User: A proline sits in a strand of the ribosome maturation factor RimM, from Eubacteriales, just after a methionine and a phenylalanine. How does this nanobody meet that site?

Target: MTEYFELGRILKPQGIKGEVKLDAFTDGLSRFLDLEFVYFKKTEYERVDIENARIDARYAYLKLRGIDTRDDAEKLRGTLLYIDRAHAAKLPEGAFYIQDLIGCTVKDDTGKALGILQDILQNGAADVYVVKLEKGTCMFPAVGHIVLVRDIENGVITVDAQRLAEVAVYDI

Starting nanobody: QLQLVESGGGLVQAGGSLRLSCTASGSTSPMGWFRQGPGKEREFVAVIFEIIGETYYVDSVKGRFTISRDNAKNTLYLQMNSLKSEDTAVYYCAAKYRGPEPRQYWGKGTRVTVSS

Backbone model:
């Protein structure tokens, strides 16, 4: 299982006192109001404390310790922020972090490996899995009669071969 | 054998609109649009999964393009609004045959050119 999760990416400075605007990768922005720290990833994950957090309808804004000017914040543009598993929000029953799913081997119920889960598209009631094949990609709805098992600990997602064959869209 | 015939491409100025059509010769689901710009790899544009009633789009076209389907006519549409020069491409229809051996088929493509 993943020990660190991507929380978001710093888009730009906000104001002149070092605040950064964050494009969050999580469903709930309110969790940023409860966080005391995040991590930068360099050679290792380096903890940085949050001095203040605020949110609007779409973005989080963080004041990080040691980042005190617009110039400081500008140097962080594009930087990924992380949280460790121990401080990640408790998952609802039956839910999975997208970051735990991406990178899993996708195989069918006959044991045939299909590829690696590369991306998840979220646009409605069902997510769409995008699987990187040996050549190209395929996409399919991640619904219960198609995705049978999500074994995060072994990094394996099992799909129904027959149902997949009926609905998958390929770019190869 | 399923056949897909695209139409509706052409030359349009930036900010304009076009509607692409793709007529299928048989029962299909899902159906989608892909495009290939000059010197680029083919990329996903939009797909409609009729069985679950959902549509999906690449981020660069969200809010500007709308995929839809007329099941009575076996015709897939792509309404393209607020066109940009970056949308210049050959647009391909793709469809999954809804028979005992599901196979994916491609149309020949329809060219869209967006001039500034």
């Amino acid at each position: 299982m993943t020990e660190y999760f991507e929380l978001g990416r710093i888009l730009k400075p906000q104001g002149i006192k070092g605040e950064v605007k964050l494009d969050a990768f999580t469903d709930g922005l309110s969790r940023f109001l409860d966080l005391e720290f995040v991590y930068f990833k360099k050679t290792e994950y380096e903890r940085v404390d949050i001095e203040n957090a605020r949110i609007d309808a779409r973005y989080a804004y963080l004041k990080l310790r040691g980042i005190d000017t617009r110039d400081d914040a500008e140097k962080l543009r594009g930087t990924l922020l992380y949280i460790d598993r121990a401080h990640a929000a408790k998952l609802p029953e039956g839910a999975f972090y997208i970051q735990d799913l991406i990178g899993c081997t996708v195989k069918d119920d006959t044991g045939k490996a299909l590829g690696i889960l590369q991306d998840i598209l979220q646009n409605g009631a069902a997510d769409v899995y995008v699987v990187k094949l040996e050549k190209g990609t395929c996409m399919f709805p991640a619904v219960g009669h198609i995705v049978l098992v999500r074994d995060i600990e072994n990094g394996v997602i099992t799909v129904d071969a027959q149902r997949l064959a009926e609905v998958a869209v390929y770019d190869i | 054998q399923l056949q897909l015939v695209e139409s509706g491409g052409g030359l349009v100025q930036a900010g304009g609109s076009l509607r692409l059509s793709c007529t299928a010769s048989g029962s299909t689901s899902p159906m989608g649009w892909f495009r290939q710009g000059p010197g680029k790899e083919r990329e996903f544009v939009a797909v409609i999964f009729e069985i679950i009633g959902e549509t999906y789009y690449v981020d660069s076209v969200k809010g500007r393009f709308t995929i839809s389907r007329d099941n009575a006519k076996n015709t897939l549409y792509l309404q393209m609004n607020s066109l940009k020069s970056e949308d210049t491409a050959v647009y391909y229809c793709a469809a999954k045959y809804r028979g005992p051996e599901p196979r994916q088929y491609w149309g020949k493509g329809t060219r869209v050119t967006v001039s500034s």

Model: Every structure and outcome here reflects a computed view of the interface, with no laboratory measurement behind it. Numbering runs sequentially along each chain rather than by antibody convention, and residues numbered 121 or higher are the target's.

The proline is P141. The binder's F49 rests against it and against V128, F140 and V169. Binder Y56, K96 and Q104 hydrogen-bond to the target's backbone, while R42 forms a salt bridge with D171.

User: Would V47P, I51P and I52H make the binder hold on more firmly?

Model: No, it is predicted to hold far less firmly. I52 originally lies against target P141, while V47 and I51 graze V169 and V167. The variant has no reliable pose. Prolines may distort the strand and loop around F49, but no single replacement can be blamed.

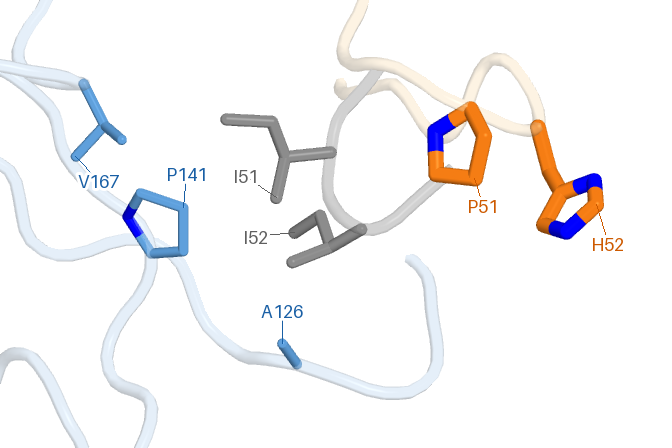
I52H and I51P are laid onto the earlier pose near target A126, P141 and V167, with old side chains gray, new ones orange and target residues blue. Throughout, dashed lines are the polar contacts of just the one model drawn; the description keeps to bonds found in a majority of the models.

User: Would T55D, Y56K and K96S hurt the starting design's grip?

Model: Yes, predicted binding weakens greatly, and the binder's placement becomes uncertain. In the start, Y56 covers target L121, N123 and V128, and K96 reaches the backbone of A168. Giving up both an aromatic ring and that long reach plausibly removes two anchors.

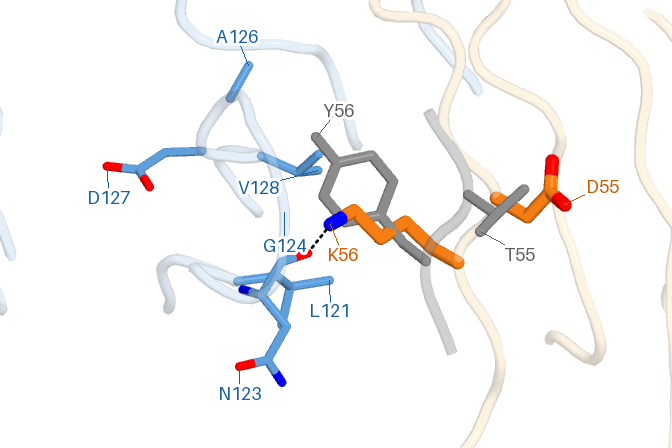
Y56K and T55D appear with target L121, N123, G124, A126, D127 and V128.

User: Would F49M with K96H bind any differently from the start?

Model: Yes, far more weakly in the prediction, with no dependable pose. Methionine may fill F49's hydrophobic pocket poorly, or histidine may miss the bond to target A168. This design cannot separate the two.

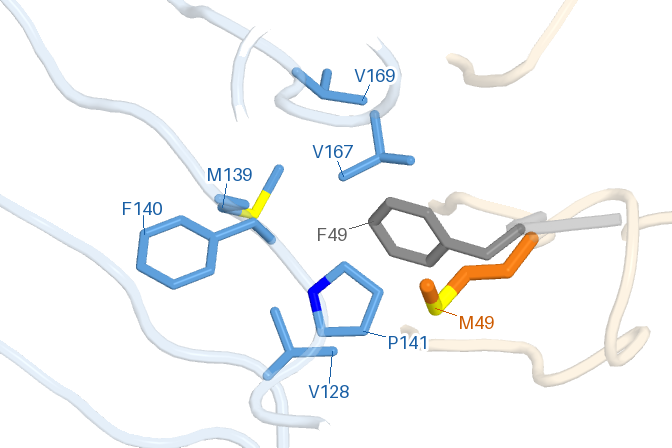
F49M is laid onto the earlier pose among target V128, M139, F140, P141, V167 and V169.

User: Is the design with P30F and G99P a stronger or weaker binder than the start?

Model: Much stronger, by prediction, and both replacements carry forward. P30 touches target V167 and V169, yet neither new residue makes a lasting contact. Elsewhere, binder M31 gains packing on V169 and I51 on P141, while P102 and Q104 lose some. The benefit may be indirect, through loop shape or stiffness.

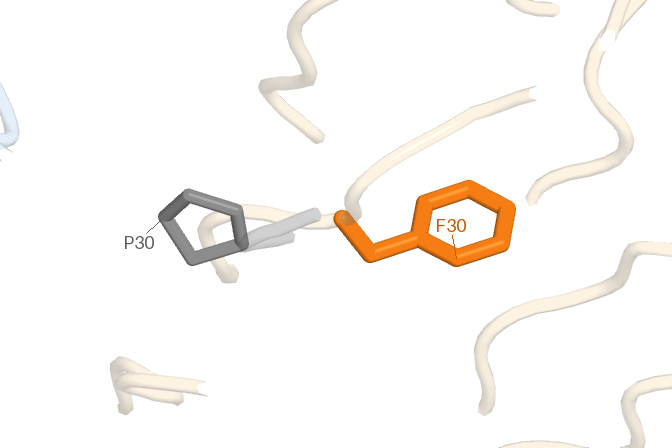
P30F is shown with the old binder laid onto the new pose.

User: True or false: adding F49W, T55S and E101W makes binding less tight than in the best design so far.

Model: True, it is modelled as far less tight. W49 keeps the phenylalanine's partners and adds a hydrogen bond to target V167's backbone. However, position 55 loses its backbone bond to N123, I51 leaves P141, and W101 finds no steady partner. An extra hydrogen bond need not mean a better interface.

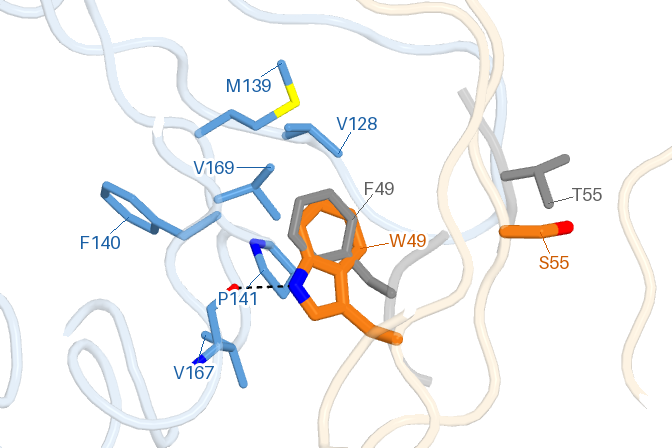
F49W and T55S appear with target V128, M139, F140, P141, V167 and V169.

User: With F49Y, Y56F and P102N instead, would the binder hold on more firmly?

Model: No, the expected hold is less firm. Y49 bonds to target M139's backbone but stops packing on V169. F56 still packs broadly but, lacking a hydroxyl, loses the bond to A126. N102 only brushes A165, where proline sits snugly. Any of these could contribute.

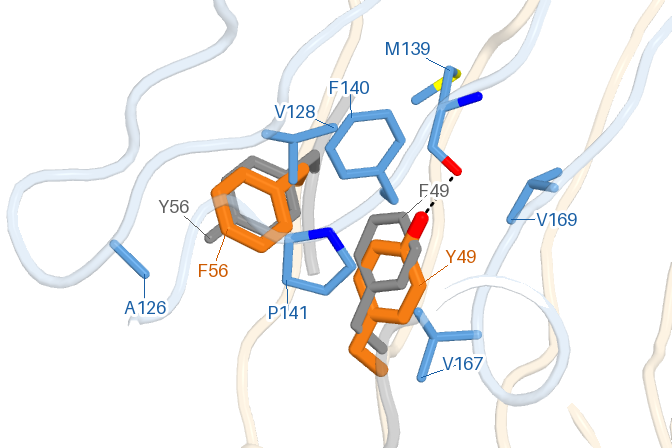
F49Y and Y56F appear with target A126, V128, M139, F140, P141, V167 and V169.

User: Would I52L, T55A and Y97D hurt the grip?

Model: No, they improve the predicted grip, making this the best design so far. L52 reaches target A126 as well as P141. A55 keeps the bond to N123, which uses the binder's backbone, and D97, like the tyrosine, has no stable contact. Binder S29 also gains a bond to E166's backbone, and F30 settles on V169. Leucine's shape may help, but the credit belongs to the set.

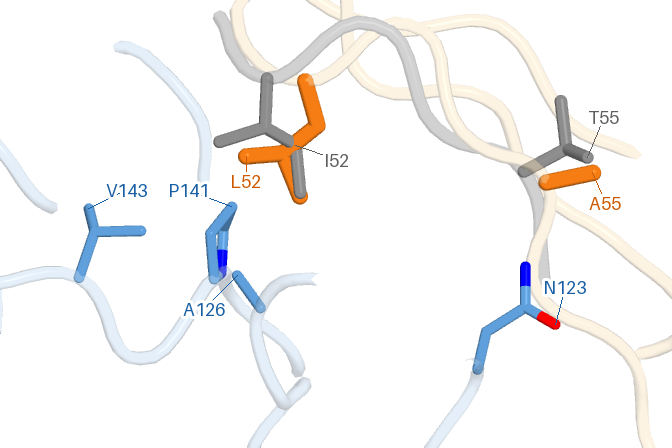
I52L and T55A appear with target N123, A126, P141 and V143.

User: Would D97N leave that design binding any differently?

Model: Yes, it is computed to bind more strongly, so N97 carries forward. Neither residue steadily touches the target, although binder F49 gains packing on V167. Removing the charge might settle the loop, but direct contacts don't explain the gain.

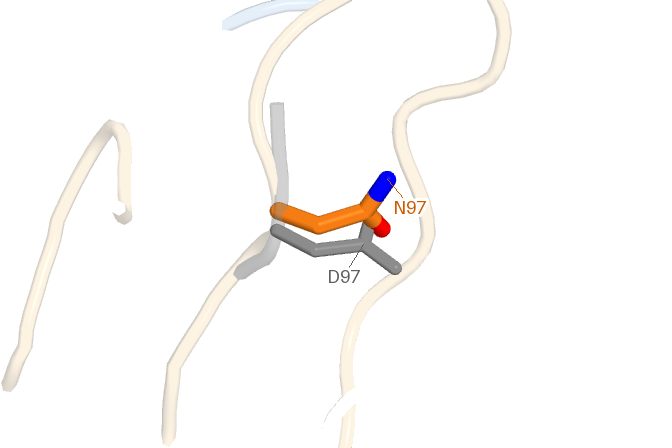
D97N is shown with no target residue near enough to draw.

User: Do S29D and P102R give a stronger or weaker binder than the best design so far?

Model: A far weaker one, as predicted. D29 loses serine's bond to the backbone of target E166, and binder F30 comes off A168 and V169. Aspartate may be unwelcome beside an acidic residue. R102 lies against E166 as proline does, without gaining a salt bridge.

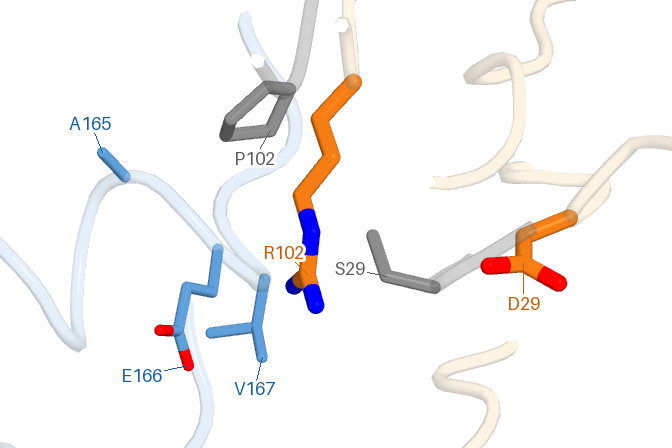
P102R and S29D appear with target A165, E166 and V167.

User: True or false: the design with F49M, Y56V and Q104Y binds less tightly than the best design so far.

Model: True, predicted binding is far looser, and no trustworthy pose emerges. Both rings flanking target V128 disappear, along with the glutamine that bonds to Y170's backbone. Methionine and valine probably cover that surface less well.

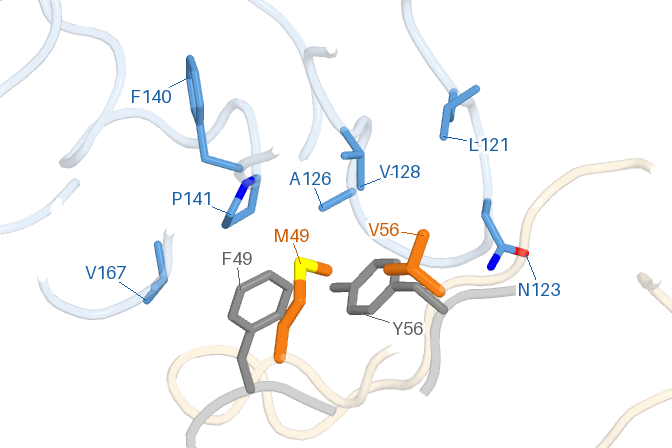
F49M and Y56V appear with target L121, N123, A126, V128, F140, P141 and V167.

User: Would P102I alone give a firmer hold?

Model: No, the modelled hold is much less firm. Isoleucine still touches target E166, but binder S29 and P99 lose their contacts with it, and F30 leaves A168. Proline's rigid ring may keep the surrounding loops in position.

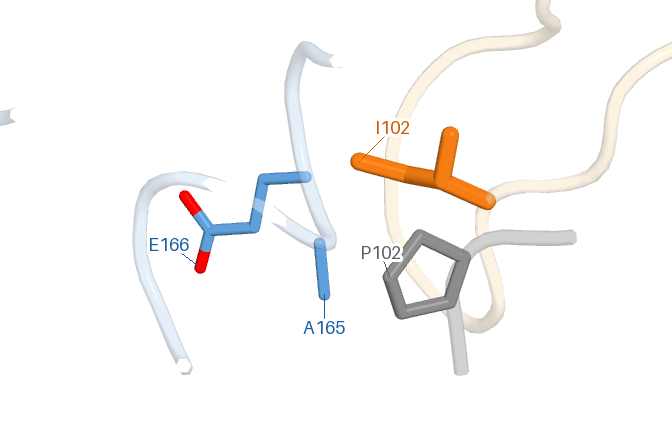
P102I appears beside target A165 and E166.

User: Would F30I and K96V hurt the grip?

Model: Yes, they are expected to weaken it greatly. K96 bonds to the backbones of target A165 and A168 and lies along V167, whereas valine, short and without a side-chain donor, just skims A168. I30 keeps A168 but trades V169 for V167. The lost bonds are a plausible cause, though not an isolated one.

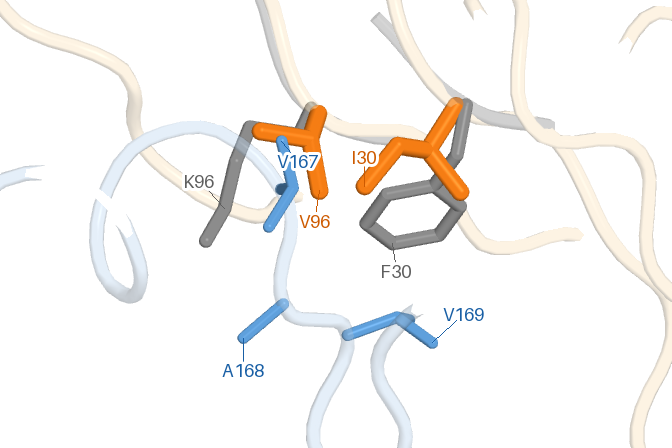
F30I and K96V appear near target V167, A168 and V169, with the old binder laid onto the new pose.

User: Would F49Y with L52I bind any differently from the best design so far?

Model: Yes, far more weakly, the prediction says. Y49 again bonds to target M139's backbone, this time losing F140. I52 keeps leucine's partners, but binder I51 slips off P141 and F30 off A168. Accommodating the hydroxyl may shift the ring and its neighbors.

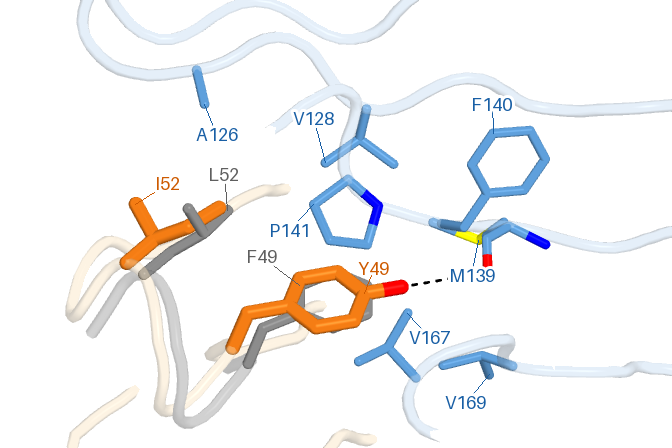
F49Y and L52I appear with target A126, V128, M139, F140, P141, V167 and V169.

User: Is the design with F30Y and Q104L stronger or weaker?

Model: Far weaker in predicted binding, with a pose too uncertain to read. Leucine's side chain cannot make a hydrogen bond to target Y170, and tyrosine would bring a hydroxyl toward nonpolar A168 and V169. Either might be responsible.

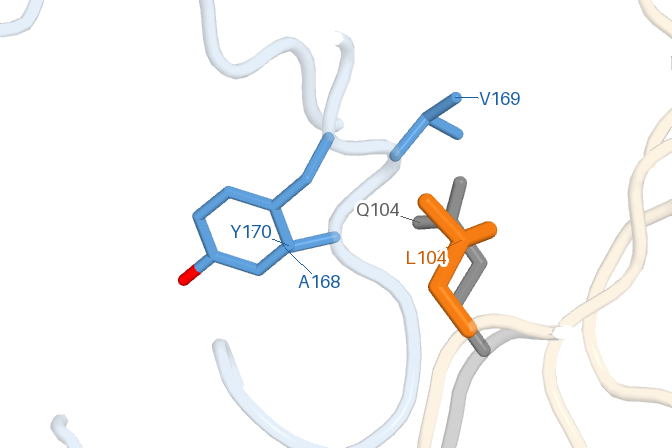
Q104L is laid onto the earlier pose beside target A168, V169 and Y170.

User: True or false: E54L binds less tightly than the best design so far.

Model: False; predicted binding is roughly equal, and E54 stays. Glutamate grazes target N123 and A125, while leucine rests against N123, apparently to little benefit.

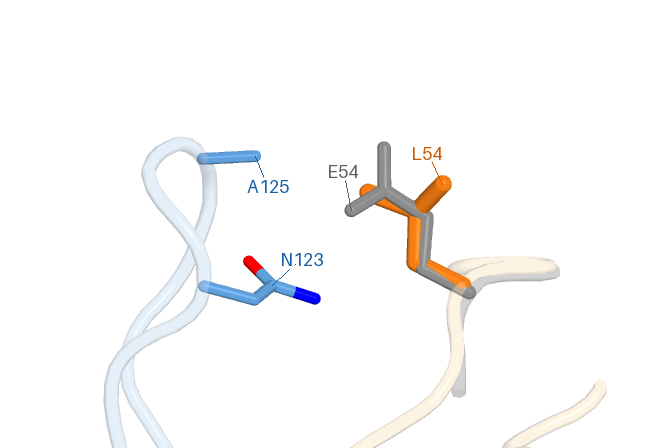
E54L appears beside target N123 and A125.

User: Which design ranks highest overall?

Model: The one carrying P30F, I52L, T55A, Y97N and G99P, which is predicted to bind far better than the start, with a confidently modelled interface.

Its sequence: QLQLVESGGGLVQAGGSLRLSCTASGSTSFMGWFRQGPGKEREFVAVIFEILGEAYYVDSVKGRFTISRDNAKNTLYLQMNSLKSEDTAVYYCAAKNRPPEPRQYWGKGTRVTVSS

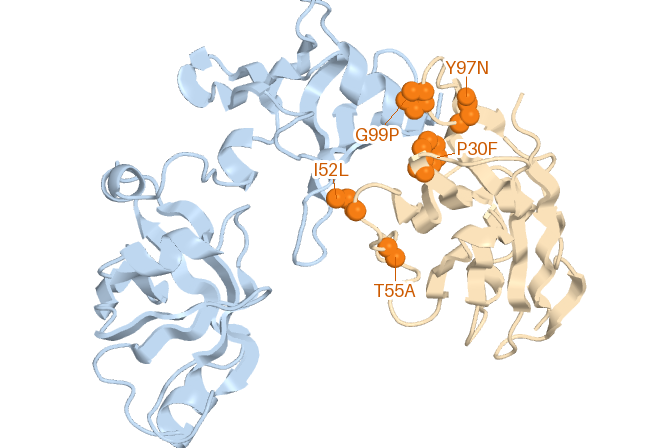
The whole final complex shows the target in pale blue and the binder in pale orange, with side chains that differ from the start as orange spheres.

User: What does this target want from a binder?

Model: The predictions favor hydrophobic cover ringed by hydrogen bonds to the target's backbone. On the binder, that means phenylalanine at 49 between V128, P141 and V169, aliphatic I51 and L52 on P141, and F30, F34 and F44 over the neighboring nonpolar surface. Around these, Y56 bonds to A126, S29 to E166, the long K96 to A165 and A168, and Q104 to Y170, while R42 pairs with D171. The preferred loop has prolines at 99 and 102 and asparagine rather than aspartate at 97. Position 54 accepts glutamate or leucine.

The predictions disfavor isoleucine at 102, and designs that put methionine, tyrosine or tryptophan at 49 or replace S29, Y56, K96 or Q104. Apart from P102I, those warnings come from combined replacements, so each position's share remains uncertain.